Researcher: The target is isopentenyl-diphosphate Delta-isomerase from an unclassified Rhodobacterales bacterium.

Target sequence: MTILIPAYDNGQLQPIEKMLVHKKGLKHLAISIFIIADGKILLQRRAFSKYHTPGLWTNTCCTHPYWNENTNTSALRRLEEELGMKNINLTKRNTVEYRSEVPPDLIEHEVVDIFVGKCKSNHPIEINPNEVLEIKWLSLRQIKEDIKQYPETYTAWIKIYMKLHAADIFKDTDFL

Starting binder: QNIKDKKIKRKIILIIAEIILFEAEYLYRRTGNEEIREIIRELIYFARYLLPRLRRAAGIYSDTDSR

Computed backbone of the complex, before any changes:
Amino acid sequence: MTILIPAYDNGQLQPIEKMLVHKKGLKHLAISIFIIADGKILLQRRAFSKYHTPGLWTNTCCTHPYWNENTNTSALRRLEEELGMKNINLTKRNTVEYRSEVPPDLIEHEVVDIFVGKCKSNHPIEINPNEVLEIKWLSLRQIKEDIKQYPETYTAWIKIYMKLHAADIFKDTDFL
Amino acid sequence: QNIKDKKIKRKIILIIAEIILFEAEYLYRRTGNEEIREIIRELIYFARYLLPRLRRAAGIYSDTDSR
Repeated sequence: MTILIPAYDNGQLQPIEKMLVHKKGLKHLAISIFIIADGKILLQRRAFSKYHTPGLWTNTCCTHPYWNENTNTSALRRLEEELGMKNINLTKRNTVEYRSEVPPDLIEHEVVDIFVGKCKSNHPIEINPNEVLEIKWLSLRQIKEDIKQYPETYTAWIKIYMKLHAADIFKDTDFL
Repeated sequence: QNIKDKKIKRKIILIIAEIILFEAEYLYRRTGNEEIREIIRELIYFARYLLPRLRRAAGIYSDTDSR
């Protein structure tokens, strides 16, 4: 079925079909989530069935809000859908705009609301294998080091977040 | 019949490719051999470019995967 996401056309936000948005490189709204437990951030590896960027490591969850959906609601819904995680309070930290080409022939140009949430390390997780291949927990330092050593295994947007926006996304108290 | 058989073969090829690429990530990080590491790096690049095109051509990807 057709999926409509909030995207800019002629400077005005409108519901536009997802694949068309990405083919034309239209600026559109998105959400990224980082879940933290015991000083570590939950990363996911994208399923091979994803429409772009299959098999790469990224932040806890990414999604597009539905048309007229509050981004906090979108974030909570998708966290449950991809990872089975419930009952986590999310705090919006900042909004980031970026543009990147993503193979084979798509463009991500996103205005991304970034959320952070904390839980216990034993919080229940049930991965959805249609969306997520595997997960891992790494500290912020470990993530930056791993991106430096194996940049080809990470999505364009998590590399942008870690290189340019980490100080705006994460507070020292998040890792306590 | 011939069309159905080709579609099944394409699905099998995709499954095998996904298994190989899943294991390639593991080997990429653990190998001490730079020549092998470079080959695996190229496979990872091909996964970024090839898998979505193959799945789109085969009509077997889901439109529900990015909400």

Modeller: All structures and outcomes here are computed, and none is confirmed by experiment.

Researcher: What does Glu25Ser + Arg67Glu do to the binder?

Modeller: Predicted affinity is lower. Glu25 originally hydrogen-bonds to target Trp57 and rests against Arg45 and Thr153, while Arg67 lies on target Tyr66. Serine may be too short, but the variant has no reliable placement to check.

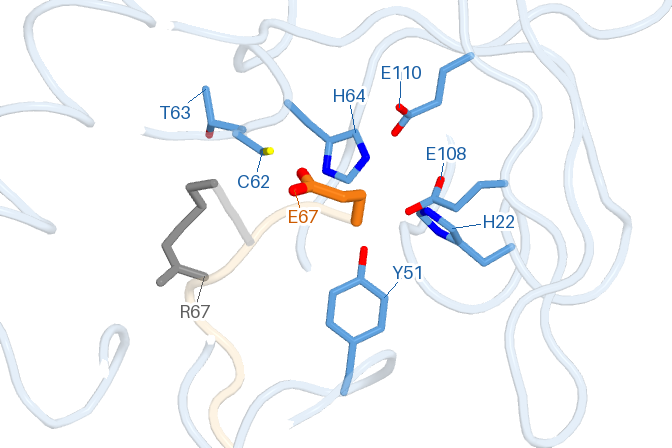
Arg67Glu overlaid on the earlier pose near target Cys62, His64 and Glu110, with the old side chain gray, the new orange and the target blue. These views use one predicted model apiece and draw its polar contacts as dashes; the description keeps to bonds found in a majority of the models.

Researcher: And Glu18Lys + Tyr49Lys + Pro52Ile?

Modeller: This also lowers predicted affinity, and the pose is uncertain. In the starting design, Glu18 touches target Phe48, Tyr49 meets target Pro103, and Pro52 sits against target Pro54 and Pro104. Lysine may replace a ring poorly beside proline.

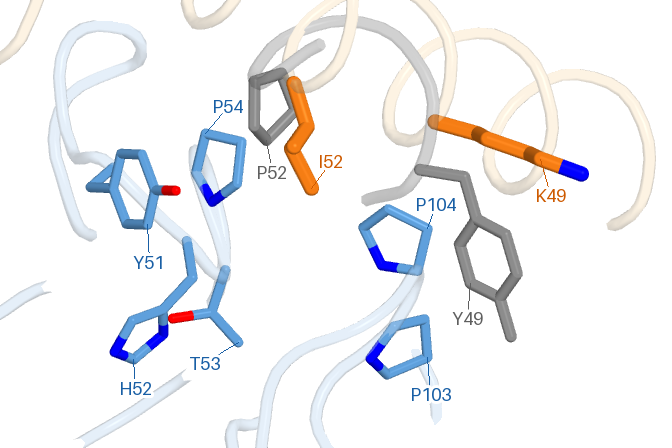
Pro52Ile + Tyr49Lys near target Pro54, Pro103 and Pro104.

Researcher: What about Glu25Tyr + Arg53Val + Arg56Lys?

Modeller: Predicted affinity drops. These replace Glu25's carboxylate, the arginine lying on target Pro104, and the one paired with target Asp105. Lysine keeps the charge, but without a dependable pose I cannot say whether that salt bridge survives.

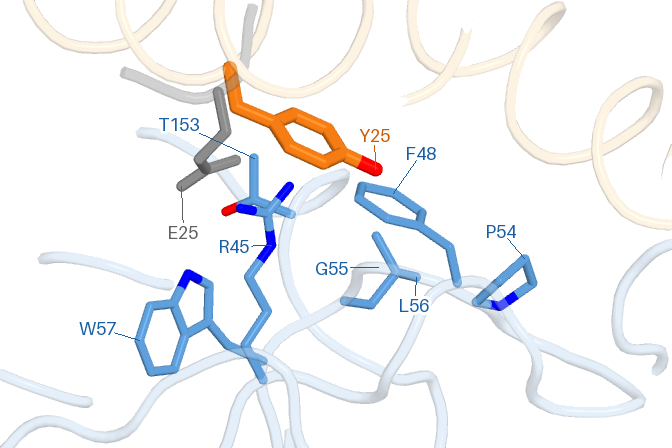
Glu25Tyr near target Arg45, Trp57 and Thr153.

Researcher: How does Ala47Leu + Arg55Gln fare?

Modeller: It has lower predicted affinity and no settled position. Ala47 has no lasting target contact, and Arg55 leans on target Ser49. Added bulk or lost reach could be responsible.

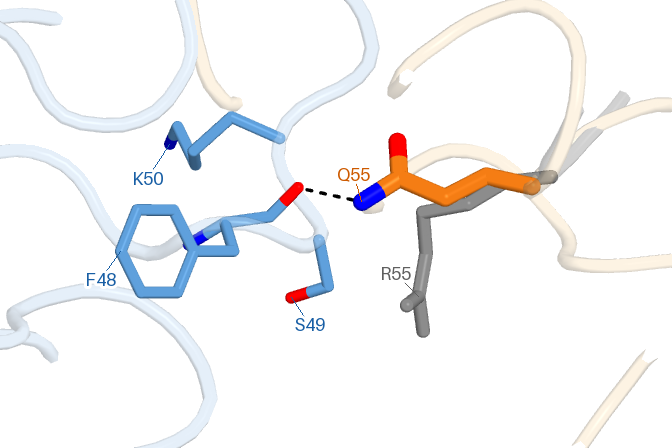
Arg55Gln beside target Phe48, Ser49 and Lys50.

Researcher: And Arg41Glu + Asp65Ser?

Modeller: Lower predicted affinity, with the docking unresolved. Arg41 forms a salt bridge with target Glu152, which glutamate would probably repel. Asp65 only grazes target Lys18, Lys50 and Arg78.

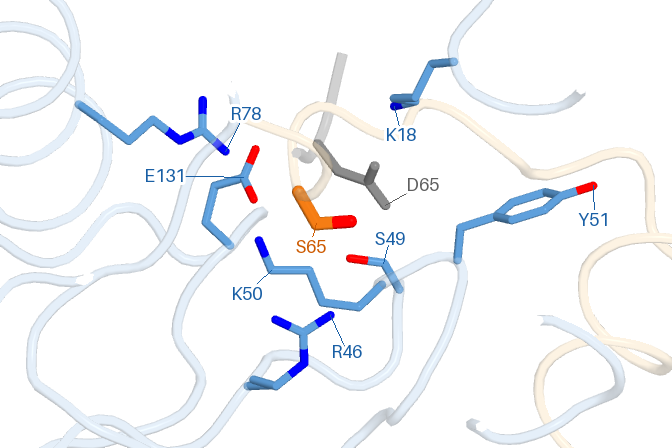
Asp65Ser near target Lys18, Lys50 and Arg78.

Researcher: What happens with Glu25Arg + Tyr45Asn?

Modeller: Predicted affinity is much lower. Binder Tyr45 has no consistent contact to lose, whereas reversing Glu25's charge would put a cation beside the target's Arg45. Repulsion is plausible, though the new pose is unreliable.

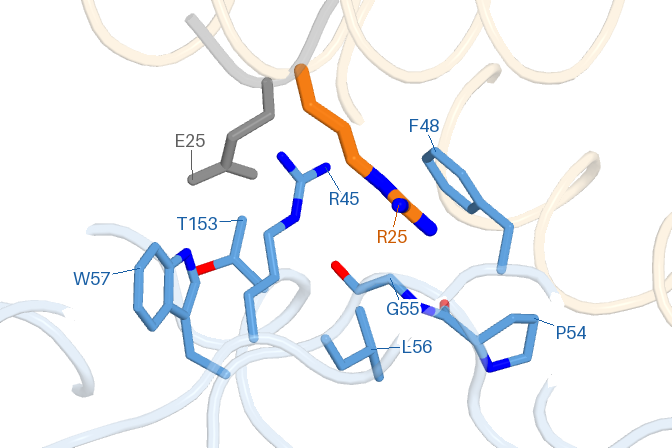
Glu25Arg overlaid on the earlier pose near target Arg45 and Trp57.

Researcher: What of Tyr61Glu + Ser66Lys?

Modeller: Predicted affinity falls sharply, and the binder's placement is unclear. In its tail, Tyr61 only brushes target Ser49, and Ser66 skims a patch including target Lys18, Lys50 and Arg78. Another lysine may be unwelcome among those positive charges.

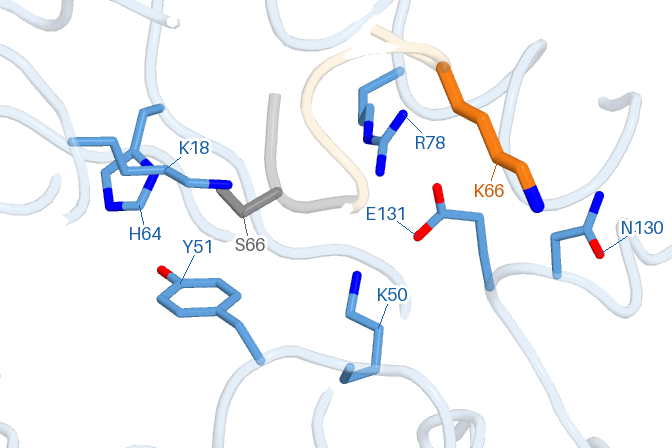
Ser66Lys overlaid on the earlier pose near target Lys18, Lys50 and Arg78.

Researcher: And Ile44Met + Asp65Asn?

Modeller: Predicted affinity is higher, so this becomes the current lead. Where Asp65 made glancing contacts, Asn65 settles against target Ile3 and Tyr66 and hydrogen-bonds to Thr63 and the His64 backbone. Its amide can donate hydrogen bonds as well as accept them, which may help. Ile44 skirted target Glu152 and Thr153; Met44 holds no regular contact. Binder Arg48 gains a hydrogen bond to the target's Pro54 backbone, while Arg41 and Arg56 lose their salt bridges. Neither mutation can take sole credit.

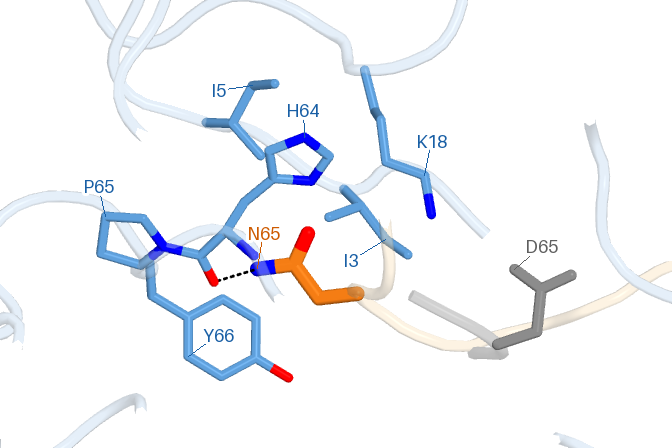
Asp65Asn near target Ile3, His64 and Tyr66, with the old binder overlaid on the new pose.

Researcher: From there, what does Pro52Trp + Thr64Trp + Ser66Trp do?

Modeller: It lowers predicted affinity. In the current lead, Pro52 nestles against target Tyr51, Pro54 and Pro104. Thr64 hydrogen-bonds to target Lys18, Arg78 and Glu131, and Ser66 to Lys50 and His64. Tryptophans remove the hydroxyls and probably crowd these sites, although no trustworthy pose emerges.

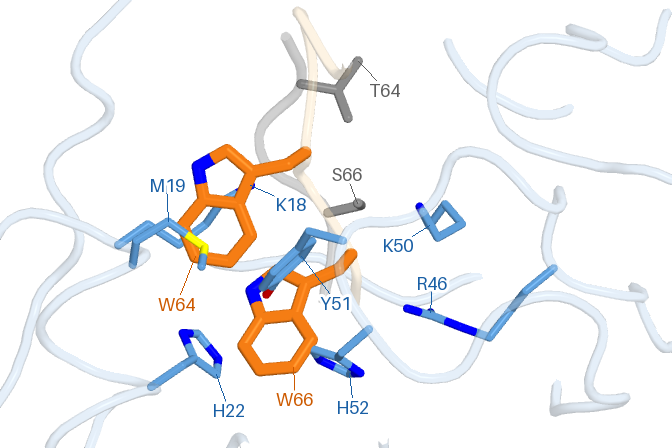
Ser66Trp + Thr64Trp overlaid on the earlier pose near target Lys18, Lys50 and Tyr51.

Researcher: How about Glu18Arg + Arg41Leu?

Modeller: Predicted affinity is lower. Arg18 still touches target Phe48, and Leu41 still meets target Glu152, though leucine cannot complement its charge. Binder Tyr26 gains a hydrogen bond to target Glu134, and Arg48 loses its bond to target Pro54. These shifts do not clearly explain the decline.

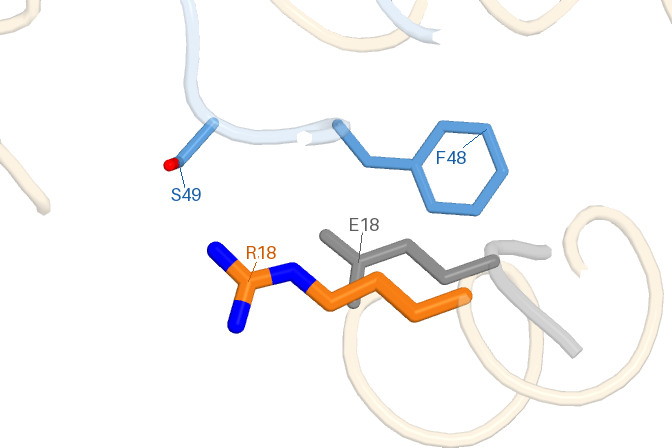
Glu18Arg beside target Phe48 and Ser49.

Researcher: And Glu18Lys + Arg29Lys?

Modeller: Far lower predicted affinity, with no convincing pose. Glu18 borders target Phe48. Arg29, despite the like charge of nearby target Lys136, forms a salt bridge with target Asp146 and hydrogen-bonds to Tyr150 and Thr153. Lysine may be unable to bridge those partners as arginine's broad guanidinium does.

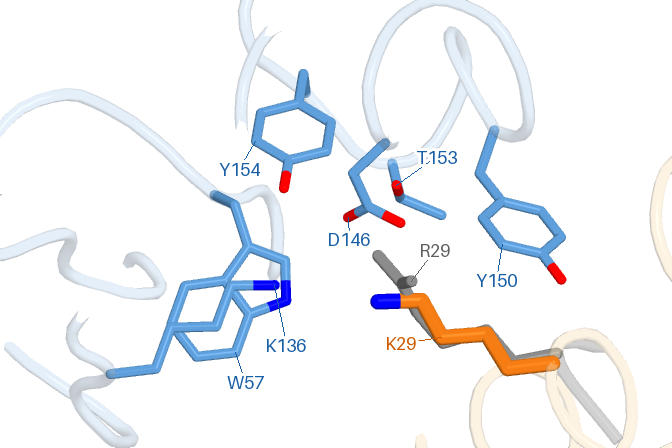
Arg29Lys near target Asp146, Tyr150 and Thr153.

Researcher: What does Glu18Ile + Arg37Phe give?

Modeller: A large fall in predicted affinity. Glu18 adjoins target Phe48, and Arg37 scarcely reaches target Tyr150. Hydrophobic replacements might seem suited to those rings, but the pose becomes doubtful, and the old contacts do not explain why.

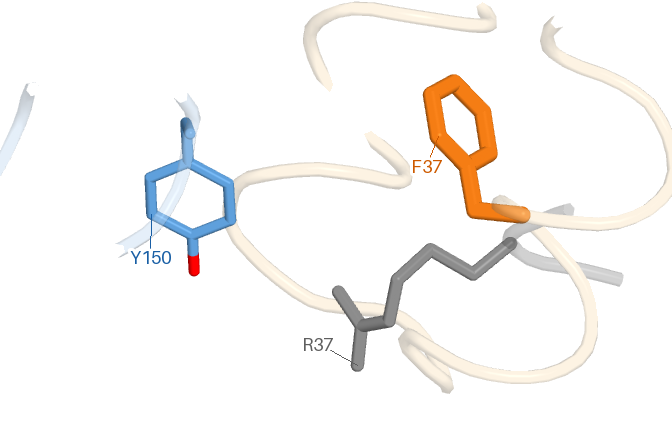
Arg37Phe overlaid on the earlier pose beside target Tyr150.

Researcher: And Arg29Ile + Arg55Ser?

Modeller: Predicted affinity is again much lower, and placement is uncertain. Isoleucine cannot supply Arg29's side-chain bonds to target Asp146 and Thr153, and serine shortens the residue resting on target Ser49.

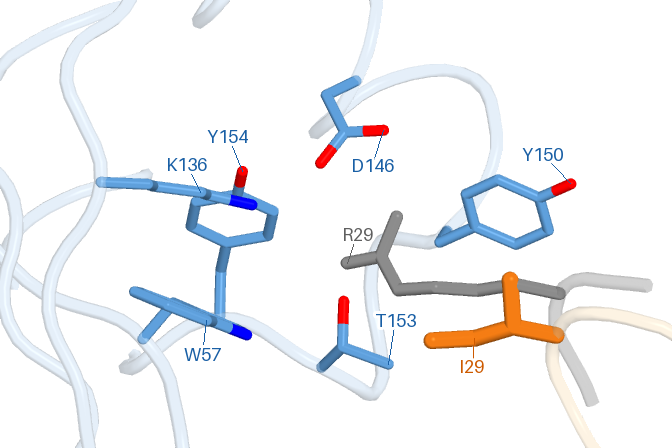
Arg29Ile near target Asp146, Tyr150 and Thr153.

Researcher: What about Pro52Ile + Arg67Pro?

Modeller: Predicted affinity rises, making this the current lead. Ile52 keeps proline's contacts with target Pro54 and Pro104 but leaves Tyr51. Binder Arg56 now lies against that tyrosine, hydrogen-bonds to its backbone and regains its salt bridge with target Asp105, which Arg53 gives up.

Before this round, Arg67 reaches many target residues, including a salt bridge to Glu110. Pro67 keeps only a backbone hydrogen bond to target Arg46 and packing on Cys62, Thr63 and Trp157, perhaps compensating by stiffening the tail. Pro52Ile also appeared in a variant with lower predicted affinity, so its companions seem to matter.

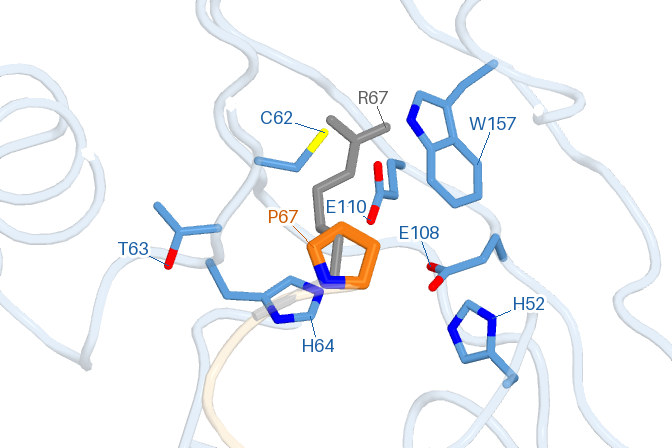
Arg67Pro near target Cys62, Thr63, Glu110 and Trp157.

Researcher: How does Leu21Tyr + Tyr45Arg + Thr64Ser compare?

Modeller: Its predicted affinity is higher, and it takes over as the current lead. Tyr21, like leucine, lies on target Phe48. Binder Tyr45 hardly touched target Pro103, whereas the new arginine forms a salt bridge with target Glu152. Ser64 keeps threonine's hydrogen bonds and adds one to target Lys50, though it no longer packs against Glu131.

Binder Tyr28 and Arg37 gain hydrogen bonds to the target backbone at Glu152 and Gln149, respectively, while Glu25 loses its bond to target Trp57. The new charge pair may help, but no variant isolates it.

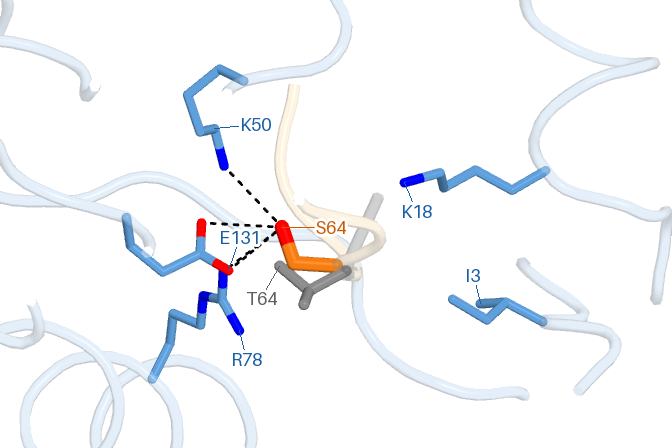
Thr64Ser among target Lys18, Lys50, Arg78 and Glu131.

Researcher: And Glu18Ile + Phe22Lys + Met44Gln?

Modeller: Predicted affinity drops steeply, leaving no credible pose. Glu18 flanks target Phe48, Phe22 packs against target Arg45, Phe48 and Leu133, and Met44 by now touches target Glu152. Lysine at 22 would remove a ring from a largely hydrophobic patch and bring positive charge near an arginine, a likely penalty.

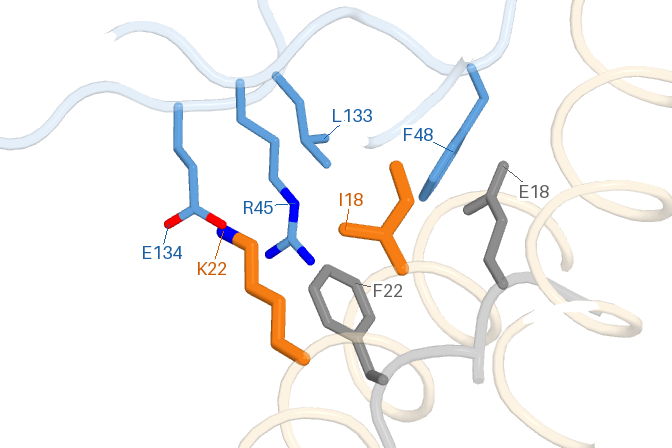
Phe22Lys + Glu18Ile near target Arg45, Phe48 and Leu133.

Researcher: What happens with Phe22Trp + Arg29Lys + Arg45His?

Modeller: Predicted affinity is far lower. Trp22 retains phenylalanine's partners. Lys29 stays on target Tyr150 but loses the Asp146 salt bridge and the Thr153 hydrogen bond. His45 offers target Glu152 a hydrogen bond in place of a salt bridge, and binder Tyr28, Met44 and Arg48 also lose interactions with that glutamate. Weakened charge pairing is a reasonable explanation.

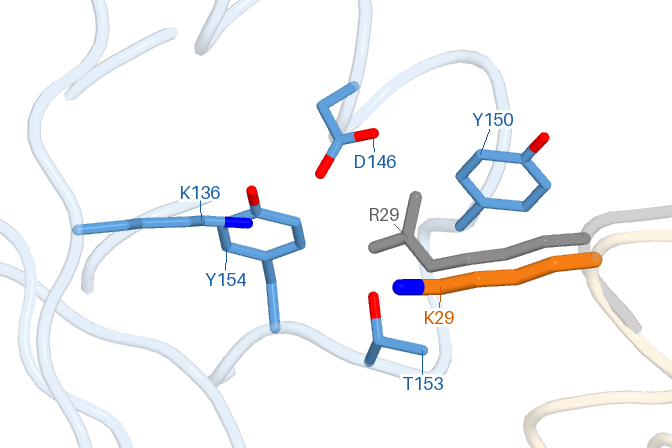
Arg29Lys near target Asp146, Tyr150 and Thr153.

Researcher: Which design is best overall?

Modeller: The one carrying Leu21Tyr + Ile44Met + Tyr45Arg + Pro52Ile + Thr64Ser + Asp65Asn + Arg67Pro. Its predicted affinity is far higher than the starting binder's, and its interface is confidently modelled.

Final sequence: QNIKDKKIKRKIILIIAEIIYFEAEYLYRRTGNEEIREIIRELMRFARYLLIRLRRAAGIYSDSNSP

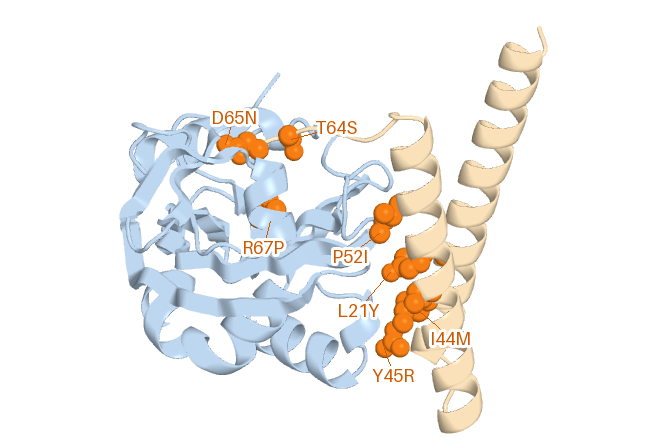
The final complex, with the target pale blue, the binder pale orange and side chains that differ from the start as orange spheres.

Researcher: What does this target want from a binder?

Modeller: On the first helix, the predictions favor aromatic residues at 21 and 22 against target Phe48, glutamate at 25 pairing with target Arg45, and arginine at 29 bridging target Asp146 and Thr153. On the second, they favor arginines at 45 and 48 for target Glu152, a modest hydrophobic residue at 52 against target Pro54 and Pro104, and arginine at 56 for target Asp105. In the tail, they favor small polar residues at 64 to 66, bonding to target Lys50, His64, Arg78 and Glu131, then proline against target Trp157.

They disfavor replacing Glu18, Glu25 or Arg29, putting lysine at 22 or 66 or glutamate at 41, and loading the tail with tryptophans. Every round combines mutations, so these preferences remain inferences.